Student: How does a nanobody grip a surface that mixes greasy side chains, charges of both signs and the polar backbone of a strand? That is the problem posed by this site on an antibiotic biosynthesis monooxygenase from Terriglobia.

The target sequence is: MYGLIAKLTAVSGLRDELIKILEEGTRNMPGCRSYIVAKDAAEVNVVWVTEIWDSEASHQASLSLPAVKDAVGQAKPLVAGFERVAVTNPVGGVGFPSSD

The starting nanobody is: QVQLVESGGGSVQAGGSLRLSCVASGDISSIGTMGWFRQAPGKEREGVAALILEIDLAYYADSVKGRFTVSLDNAKNTVYLQMNSLKPEDTALYYCAALNATRISLKLTPTYDYWGQGTQVTVSA

Structure prediction before any mutation:
């Protein structure tokens, strides 16, 4: 499995709008096992995104999906910062999505 | 390993335009961020622009914002820096740099993994 952990910083005051765009644009992505959007507990403009994919290839393919491309386009003006904090190989845990 | 080769430098009068190119070769699938840096004689290298390739998201230093644009041509594995409204202060050796896809960032710090040899830009008054 292919895991991604990202930290996004929204333009001041626009975090909730950014979250809405991320959630709506990612509902139907083949090979995505988990896509969790969370508010940072301390920083009011920071959002965390934790992803689990079947493969790196399924994640790469998702970037070409019309809904994802639209979401990325809408999100760009709302993003003041972006970091990919980690690339992981998820192996298990409570709530771990099933694999074929 | 990744190799980066810059081109497009030259001399231009103030107010003019130049487009720099950076061609990437080698393990290019491992590149997540491309950056442009510059160094004037006797000065420290400074960040100019960064581009996260997979989502086409760019960041610019305040000194070039509105004048410079970074873009990607995936078919040619080439990143461009379009420089408009050039000023004598933009005179420098311009470097292309790359970060591995595991460390994607919009930061303009000179901690990038791979560096080109640089291309000279000279802007006369």

Tutor: Numbering runs sequentially along each chain, with no antibody scheme. All structures and binding effects here are computed, and none has been tested experimentally.

The binder's CDR2 loop meets the target's helical residues Leu63, Val72 and Lys76 and reaches strand residues Phe82 and Arg84. CDR3 lies along that strand, from Phe82 to Val87. Each variant is compared with the parent, the best design so far.

Student: Classify the effect of p.Asp56Gly, p.Leu57Gln and p.Leu106Thr together on binding.

Tutor: Decreased, by prediction. In the parent, binder Asp56 forms a salt bridge with target Lys76, Leu57 rests against that lysine, and Leu106 grazes target Gly81 and Phe82. The variant has no reliable pose. Losing charge and grease around Lys76 may hurt, but the swaps aren't separated.

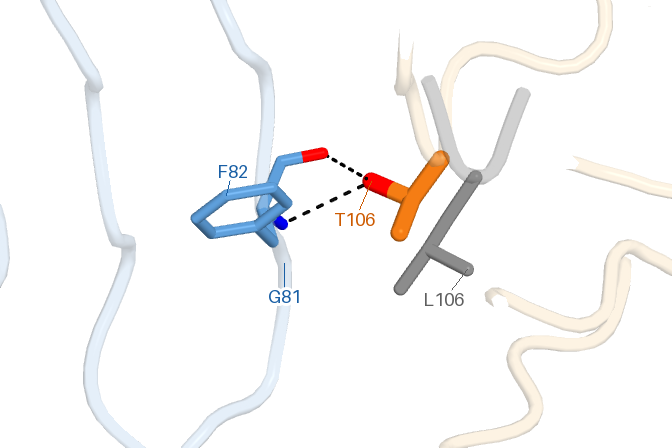
Position 106 with p.Leu106Thr, the old side chain gray, the new one orange, and target Gly81 and Phe82 blue. Each close-up shows one of several predicted models, with close polar atoms joined by dashes; only those that persist from model to model count as bonds in the text.

Student: Tell me whether the variant with p.Ile52Val and p.Thr102Val gains or loses affinity.

Tutor: Neither; predicted affinity is about the same, so the parent stays. Binder Val52 still meets target Phe82, and Val102, shaped much like threonine, still meets target Val87.

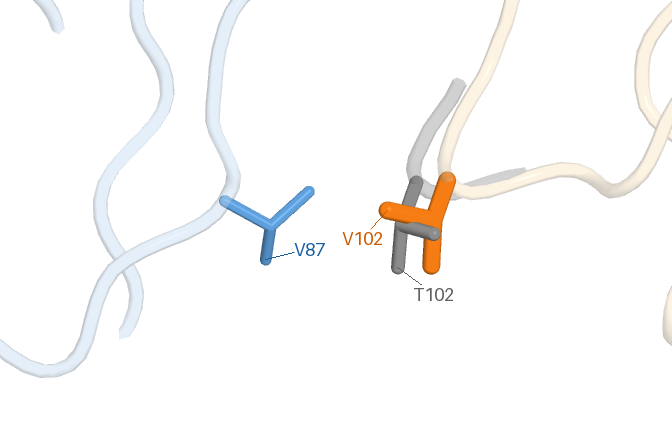
The p.Thr102Val swap beside target Val87.

Student: Does binding survive p.Arg103Pro intact?

Tutor: No, it is predicted to weaken, and the pose becomes uncertain. Binder Arg103 only brushes target Arg84, but proline restricts the backbone, perhaps disturbing the neighboring Ile104, which hydrogen-bonds to Arg84 backbone to backbone.

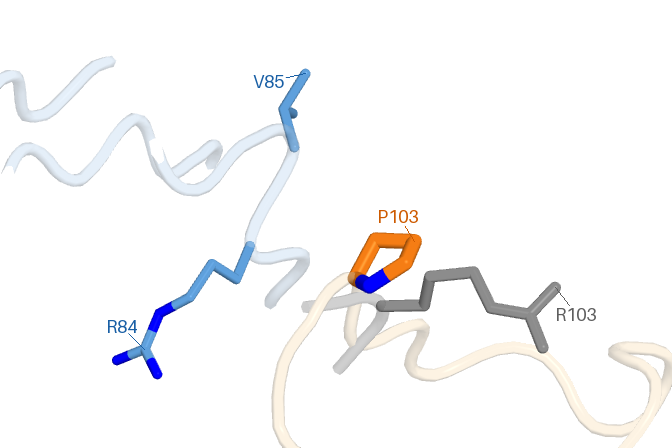
The p.Arg103Pro swap near target Arg84 and Val85.

Student: Would dropping the variant with p.Ile52Trp, p.Ile55Asp and p.Ile104Gln mean missing a better binder?

Tutor: No, predicted binding declines, with no dependable placement. These binder isoleucines cover target Phe82, Val72 and the stem of Arg84. Polar replacements plausibly suit that surface poorly, and tryptophan may crowd it.

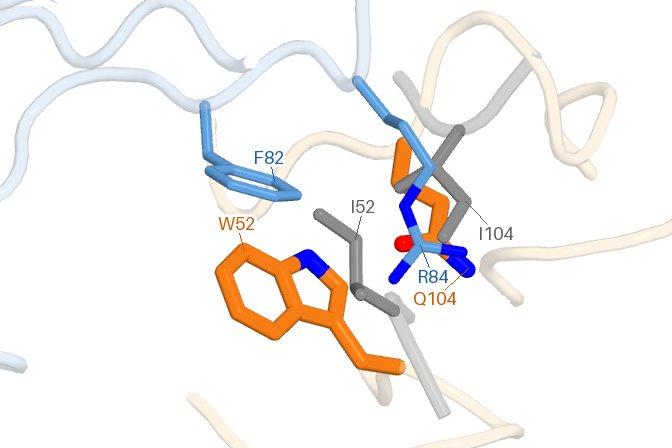
The p.Ile104Gln and p.Ile52Trp swaps with target Phe82 and Arg84.

Student: Is p.Ile52Val with p.Leu57Glu bad news for binding?

Tutor: Yes, it is predicted to be, and the pose is unresolved. Val52 is tolerated in the earlier pairing, so suspicion falls on Glu57. Binder Leu57 leans on target Lys76, whose hydrocarbon stem may favor grease over an opposite charge.

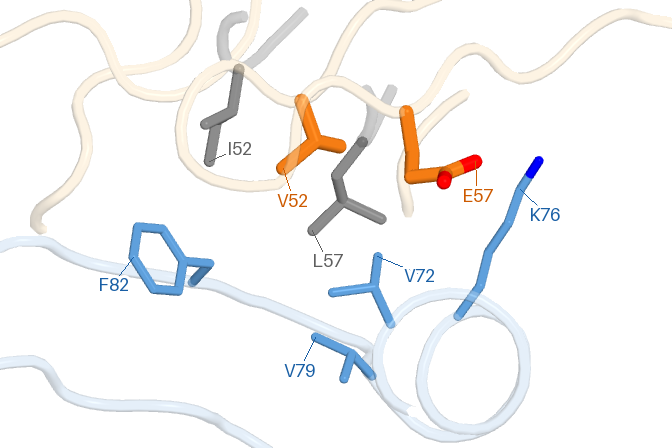
The p.Leu57Glu and p.Ile52Val swaps amid target Val72, Lys76, Val79 and Phe82.

Student: Do p.Ile52Trp, p.Glu54Asp, p.Asp56Trp and p.Ile104Glu tighten or loosen the modelled complex?

Tutor: They loosen it, leaving no trustworthy arrangement. The variant removes the binder's acid beside target Lys76, shortens the one paired with target Arg84, and puts both bulk and charge near target Phe82. Any of these could contribute.

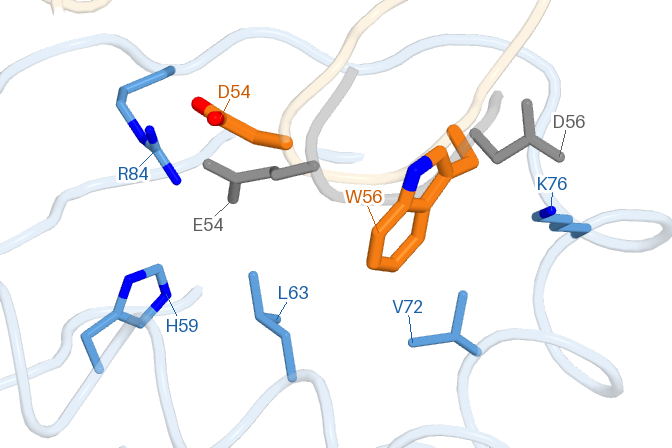
The p.Asp56Trp and p.Glu54Asp swaps, laid onto the parent's pose, with target His59, Leu63, Val72, Lys76 and Arg84.

Student: Classify the effect of p.Glu54Ile, p.Ile55Asp, p.Leu57Thr and p.Leu106Tyr.

Tutor: Predicted binding is decreased, and the docking is unclear. Binder position 54 can no longer pair with target Arg84, while position 55 brings a charge to the spot facing target Val72. Both look like chemical mismatches, though neither is isolated.

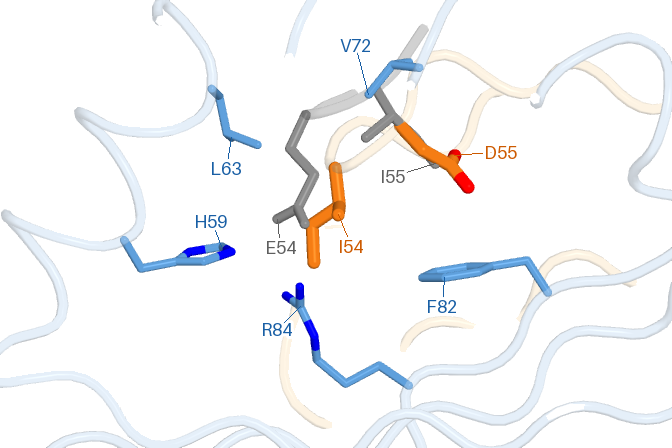
The p.Glu54Ile and p.Ile55Asp swaps, laid onto the parent's pose, with target His59, Leu63, Val72, Phe82 and Arg84.

Student: Does combining p.Ile52Pro, p.Glu54Ala, p.Ala101Val and p.Ser105Arg gain or lose affinity?

Tutor: It loses predicted affinity and has no convincing pose. Binder Ala54 lacks the acid for target Arg84, and proline may distort CDR2 where it meets target Phe82. Binder Ala101 and Ser105 scarcely reach the strand in the parent, so their share is hard to judge.

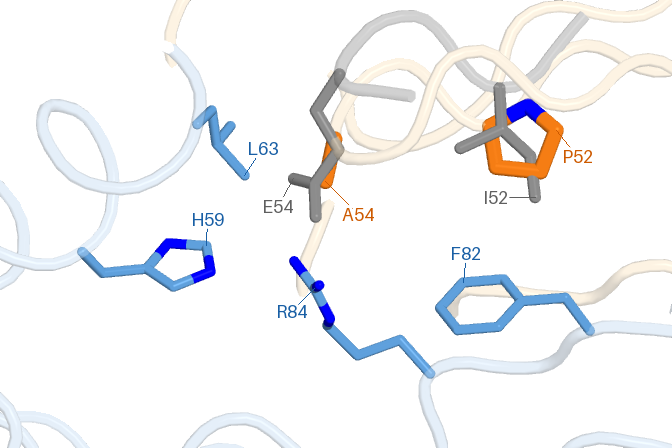
The p.Glu54Ala and p.Ile52Pro swaps near target His59, Leu63, Phe82 and Arg84.

Student: Does binding survive p.Glu54Asp alone?

Tutor: No, it weakens in the prediction, with the placement in doubt. Binder Glu54 lies against target Leu63 and bridges to Arg84. Aspartate keeps the charge with less reach, which may matter in this parent, but there is no firm structure to confirm that.

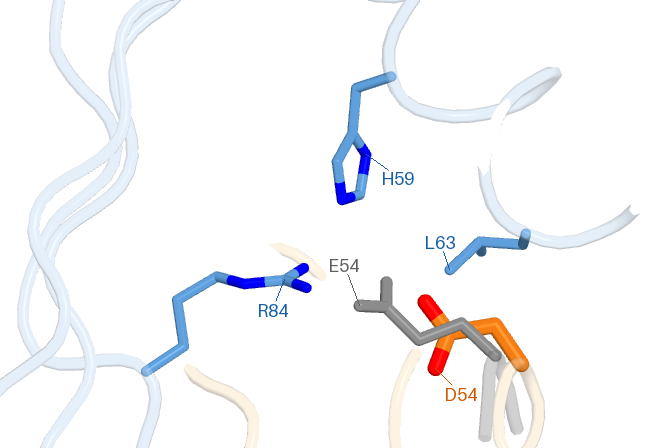
The p.Glu54Asp swap with target His59, Leu63 and Arg84.

Student: I'm tempted to drop the variant with p.Glu54Asp, p.Asp56Glu and p.Leu106Thr. Would I miss a better binder?

Tutor: No, it is predicted to bind about the same, so the parent stands. Here binder Asp54 keeps both the Leu63 contact and the Arg84 salt bridge, so aspartate can reach. Binder Glu56 retains the backbone hydrogen bond to target Lys76 but loses the salt bridge. Thr106 gains hydrogen bonds to target Phe82, possibly offsetting a cost elsewhere.

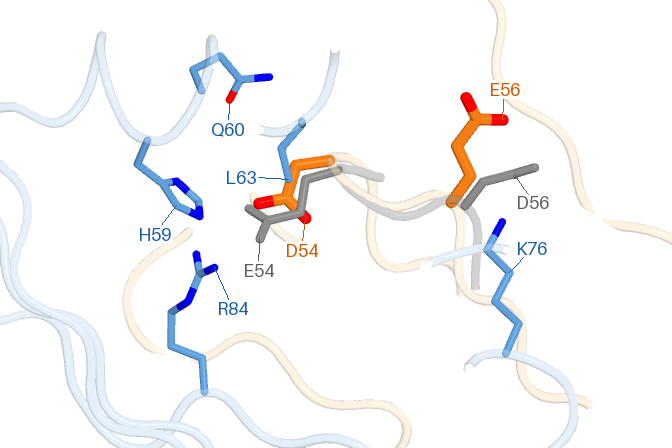
The p.Glu54Asp and p.Asp56Glu swaps among target His59, Gln60, Leu63, Lys76 and Arg84.

Student: Are p.Leu57Gly and p.Lys107Arg bad news?

Tutor: Yes, predicted binding falls and no clear pose emerges. Glycine removes the binder side chain resting on target Lys76. Arginine keeps the charge that binder Lys107 offers target Glu83, but changes its shape. Either could be responsible.

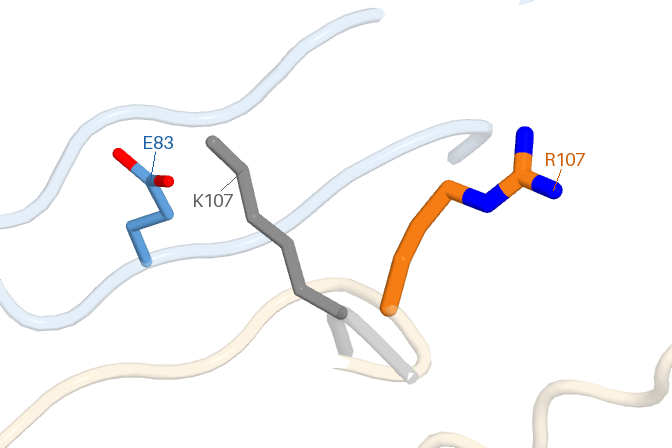
The p.Lys107Arg swap, laid onto the parent's pose, beside target Glu83.

Student: Do p.Ile52Phe, p.Ile55Phe, p.Asp56Gln and p.Lys107Gln tighten or loosen the complex?

Tutor: They loosen the modelled complex, whose geometry becomes unreliable. Neutral glutamines cannot form the salt bridges to target Lys76 and Glu83, and the rings may fit less well than isoleucines against target Phe82 and Val72.

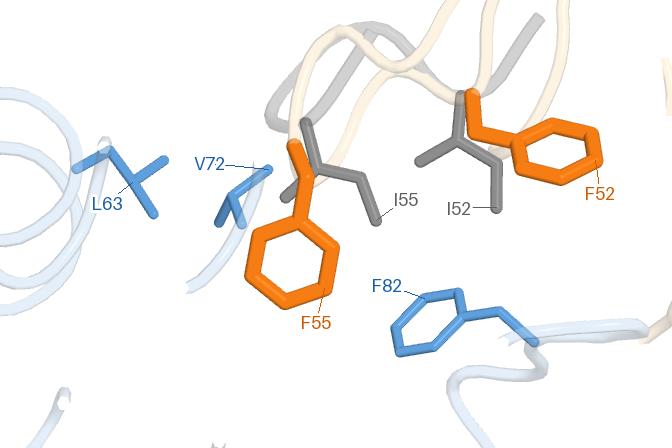
The p.Ile55Phe and p.Ile52Phe swaps with target Leu63, Val72 and Phe82.

Student: Classify the effect of p.Leu106Thr alone.

Tutor: Increased, by prediction, and this becomes the parent. Where leucine only skims the target, binder Thr106 nestles against Phe82 and hydrogen-bonds to its backbone through both main chain and side chain. A small hydroxyl-bearing residue seems to suit the strand's edge. The decline in the first variant therefore probably comes from its CDR2 swaps.

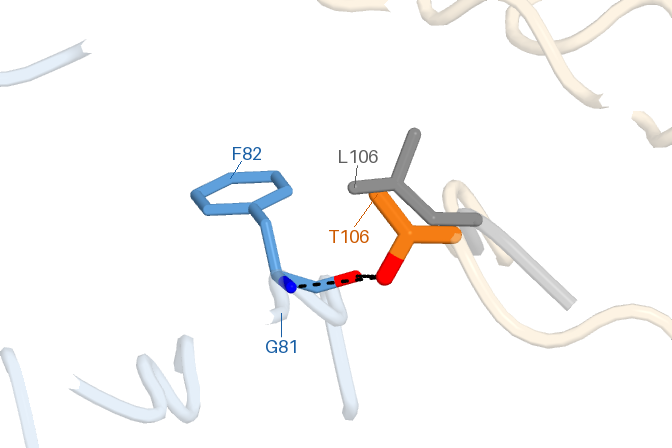
The p.Leu106Thr swap beside target Gly81 and Phe82.

Student: Tell me whether p.Ala101Phe with p.Thr106Arg gains or loses affinity.

Tutor: It loses a great deal of predicted affinity, with no credible pose. Arginine removes the binder hydroxyl that holds target Phe82's backbone. Binder Ala101 has a backbone hydrogen bond to target Arg84 in this parent, which a rigid ring might disrupt.

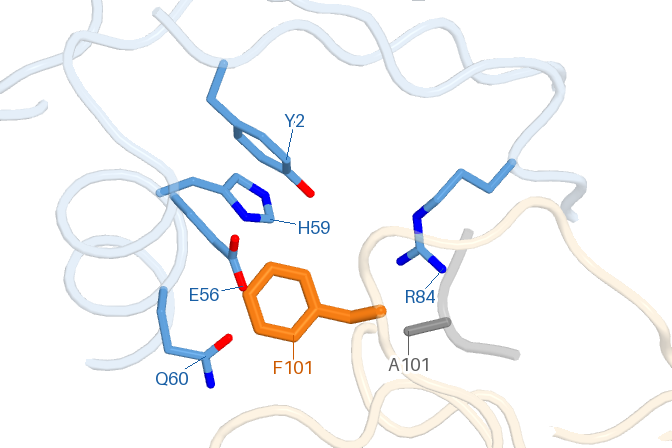
The p.Ala101Phe swap among target Tyr2, Glu56, His59, Gln60 and Arg84.

Student: Does binding survive p.Thr33Ala, p.Ala101Lys and p.Ile104Phe intact?

Tutor: Yes, and it is predicted to improve greatly, so all three carry forward. Binder Lys101 keeps the bond to Arg84 and adds a salt bridge to the target's Glu56. Phe104 preserves isoleucine's contacts with target Phe82 and Arg84 while offering a broader face. Position 33, in CDR1, has no lasting contact either way.

Elsewhere, binder Ile55 now touches Phe82, and Ser105 gains packing on target Glu83 as Lys107 loses it. The new charge pair and ring are plausible causes, but neither is isolated.

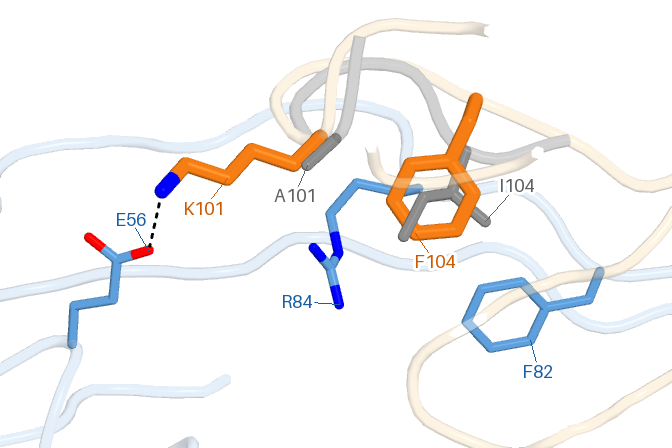
The p.Ile104Phe and p.Ala101Lys swaps with target Glu56, Phe82 and Arg84.

Student: Would dropping the variant with p.Arg103Met and p.Lys107Asn mean missing a better binder?

Tutor: No, predicted binding declines. Binder Asn107 loses the salt bridge to target Glu83, and Thr106 stops packing against Phe82. Met103, like arginine, only grazes the strand, so the missing charge pair is the likelier cause.

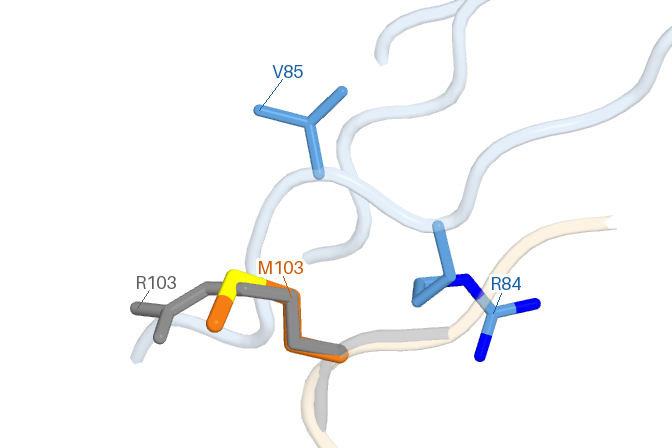
The p.Arg103Met swap near target Arg84 and Val85.

Student: Are p.Thr102Leu and p.Pro110Val bad news?

Tutor: No, the prediction is good news, and this is the new parent. Binder Leu102 still meets target Val87, perhaps covering it better than threonine or valine can. Position 110 has no stable contact before or after, though removing proline might relax the loop. Binder Asp56 also regains its salt bridge to target Lys76, and Leu57 reaches Phe82.

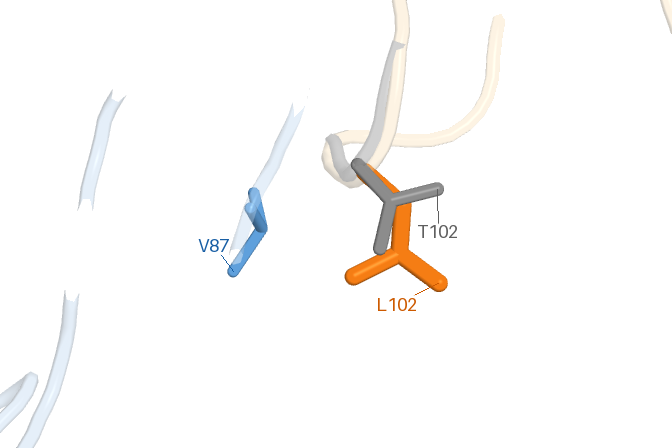
The p.Thr102Leu swap beside target Val87.

Student: Do p.Glu54Asp, p.Asp56Glu, p.Leu99Gln and p.Thr109Asn tighten or loosen the complex?

Tutor: They tighten the modelled complex and are kept, though the contacts don't explain why. Binder Asp54 stays on target Leu63 and binder Glu56 keeps its backbone bond to Lys76, but both salt bridges vanish. Ile55 and Thr106 also lose their packing on target Phe82. Positions 99 and 109 remain without persistent target contacts.

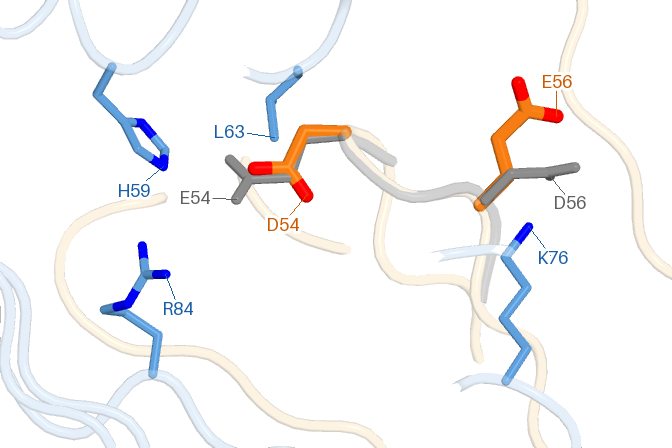
The p.Glu54Asp and p.Asp56Glu swaps with target His59, Leu63, Lys76 and Arg84.

Student: Which design comes out best?

Tutor: That last variant, which has a confidently modelled interface and is predicted to bind far better than the start.

Its sequence is: QVQLVESGGGSVQAGGSLRLSCVASGDISSIGAMGWFRQAPGKEREGVAALILDIELAYYADSVKGRFTVSLDNAKNTVYLQMNSLKPEDTALYYCAAQNKLRFSTKLNVTYDYWGQGTQVTVSA

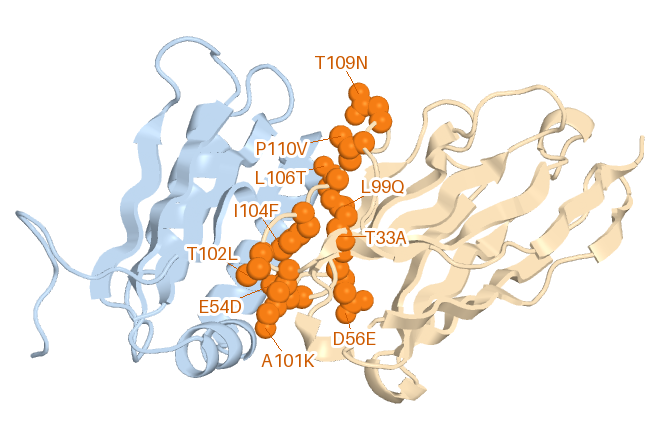
The final complex, with the target pale blue, the binder pale orange, and side chains that differ from the start as orange spheres.

Student: What does this target want from a binder?

Tutor: The predictions favor a CDR3 that hydrogen-bonds along the target's strand, with binder 104 bonding to Arg84, threonine at 106 to Phe82, and, in the final model, Arg103 to Val85. They favor nonpolar side chains around it: phenylalanine at 104 over Phe82 and Arg84, and leucine at 102 on Val87. Lysines at binder 101 and 107 complement target Glu56 and Glu83.

In CDR2, they favor aliphatic residues at 52, 55 and 57 against target Phe82, Val72 and Lys76. Acids stay at binder 54 and 56 in every improved design, though their salt bridges appear dispensable and the preferred length depends on context.

The predictions discourage proline at 103. With less certainty, because the swaps come in groups, they also discourage rings at 52 and 55, polar replacements at 55, 57 and 104, bulky residues at 106, and losing the lysine at 107.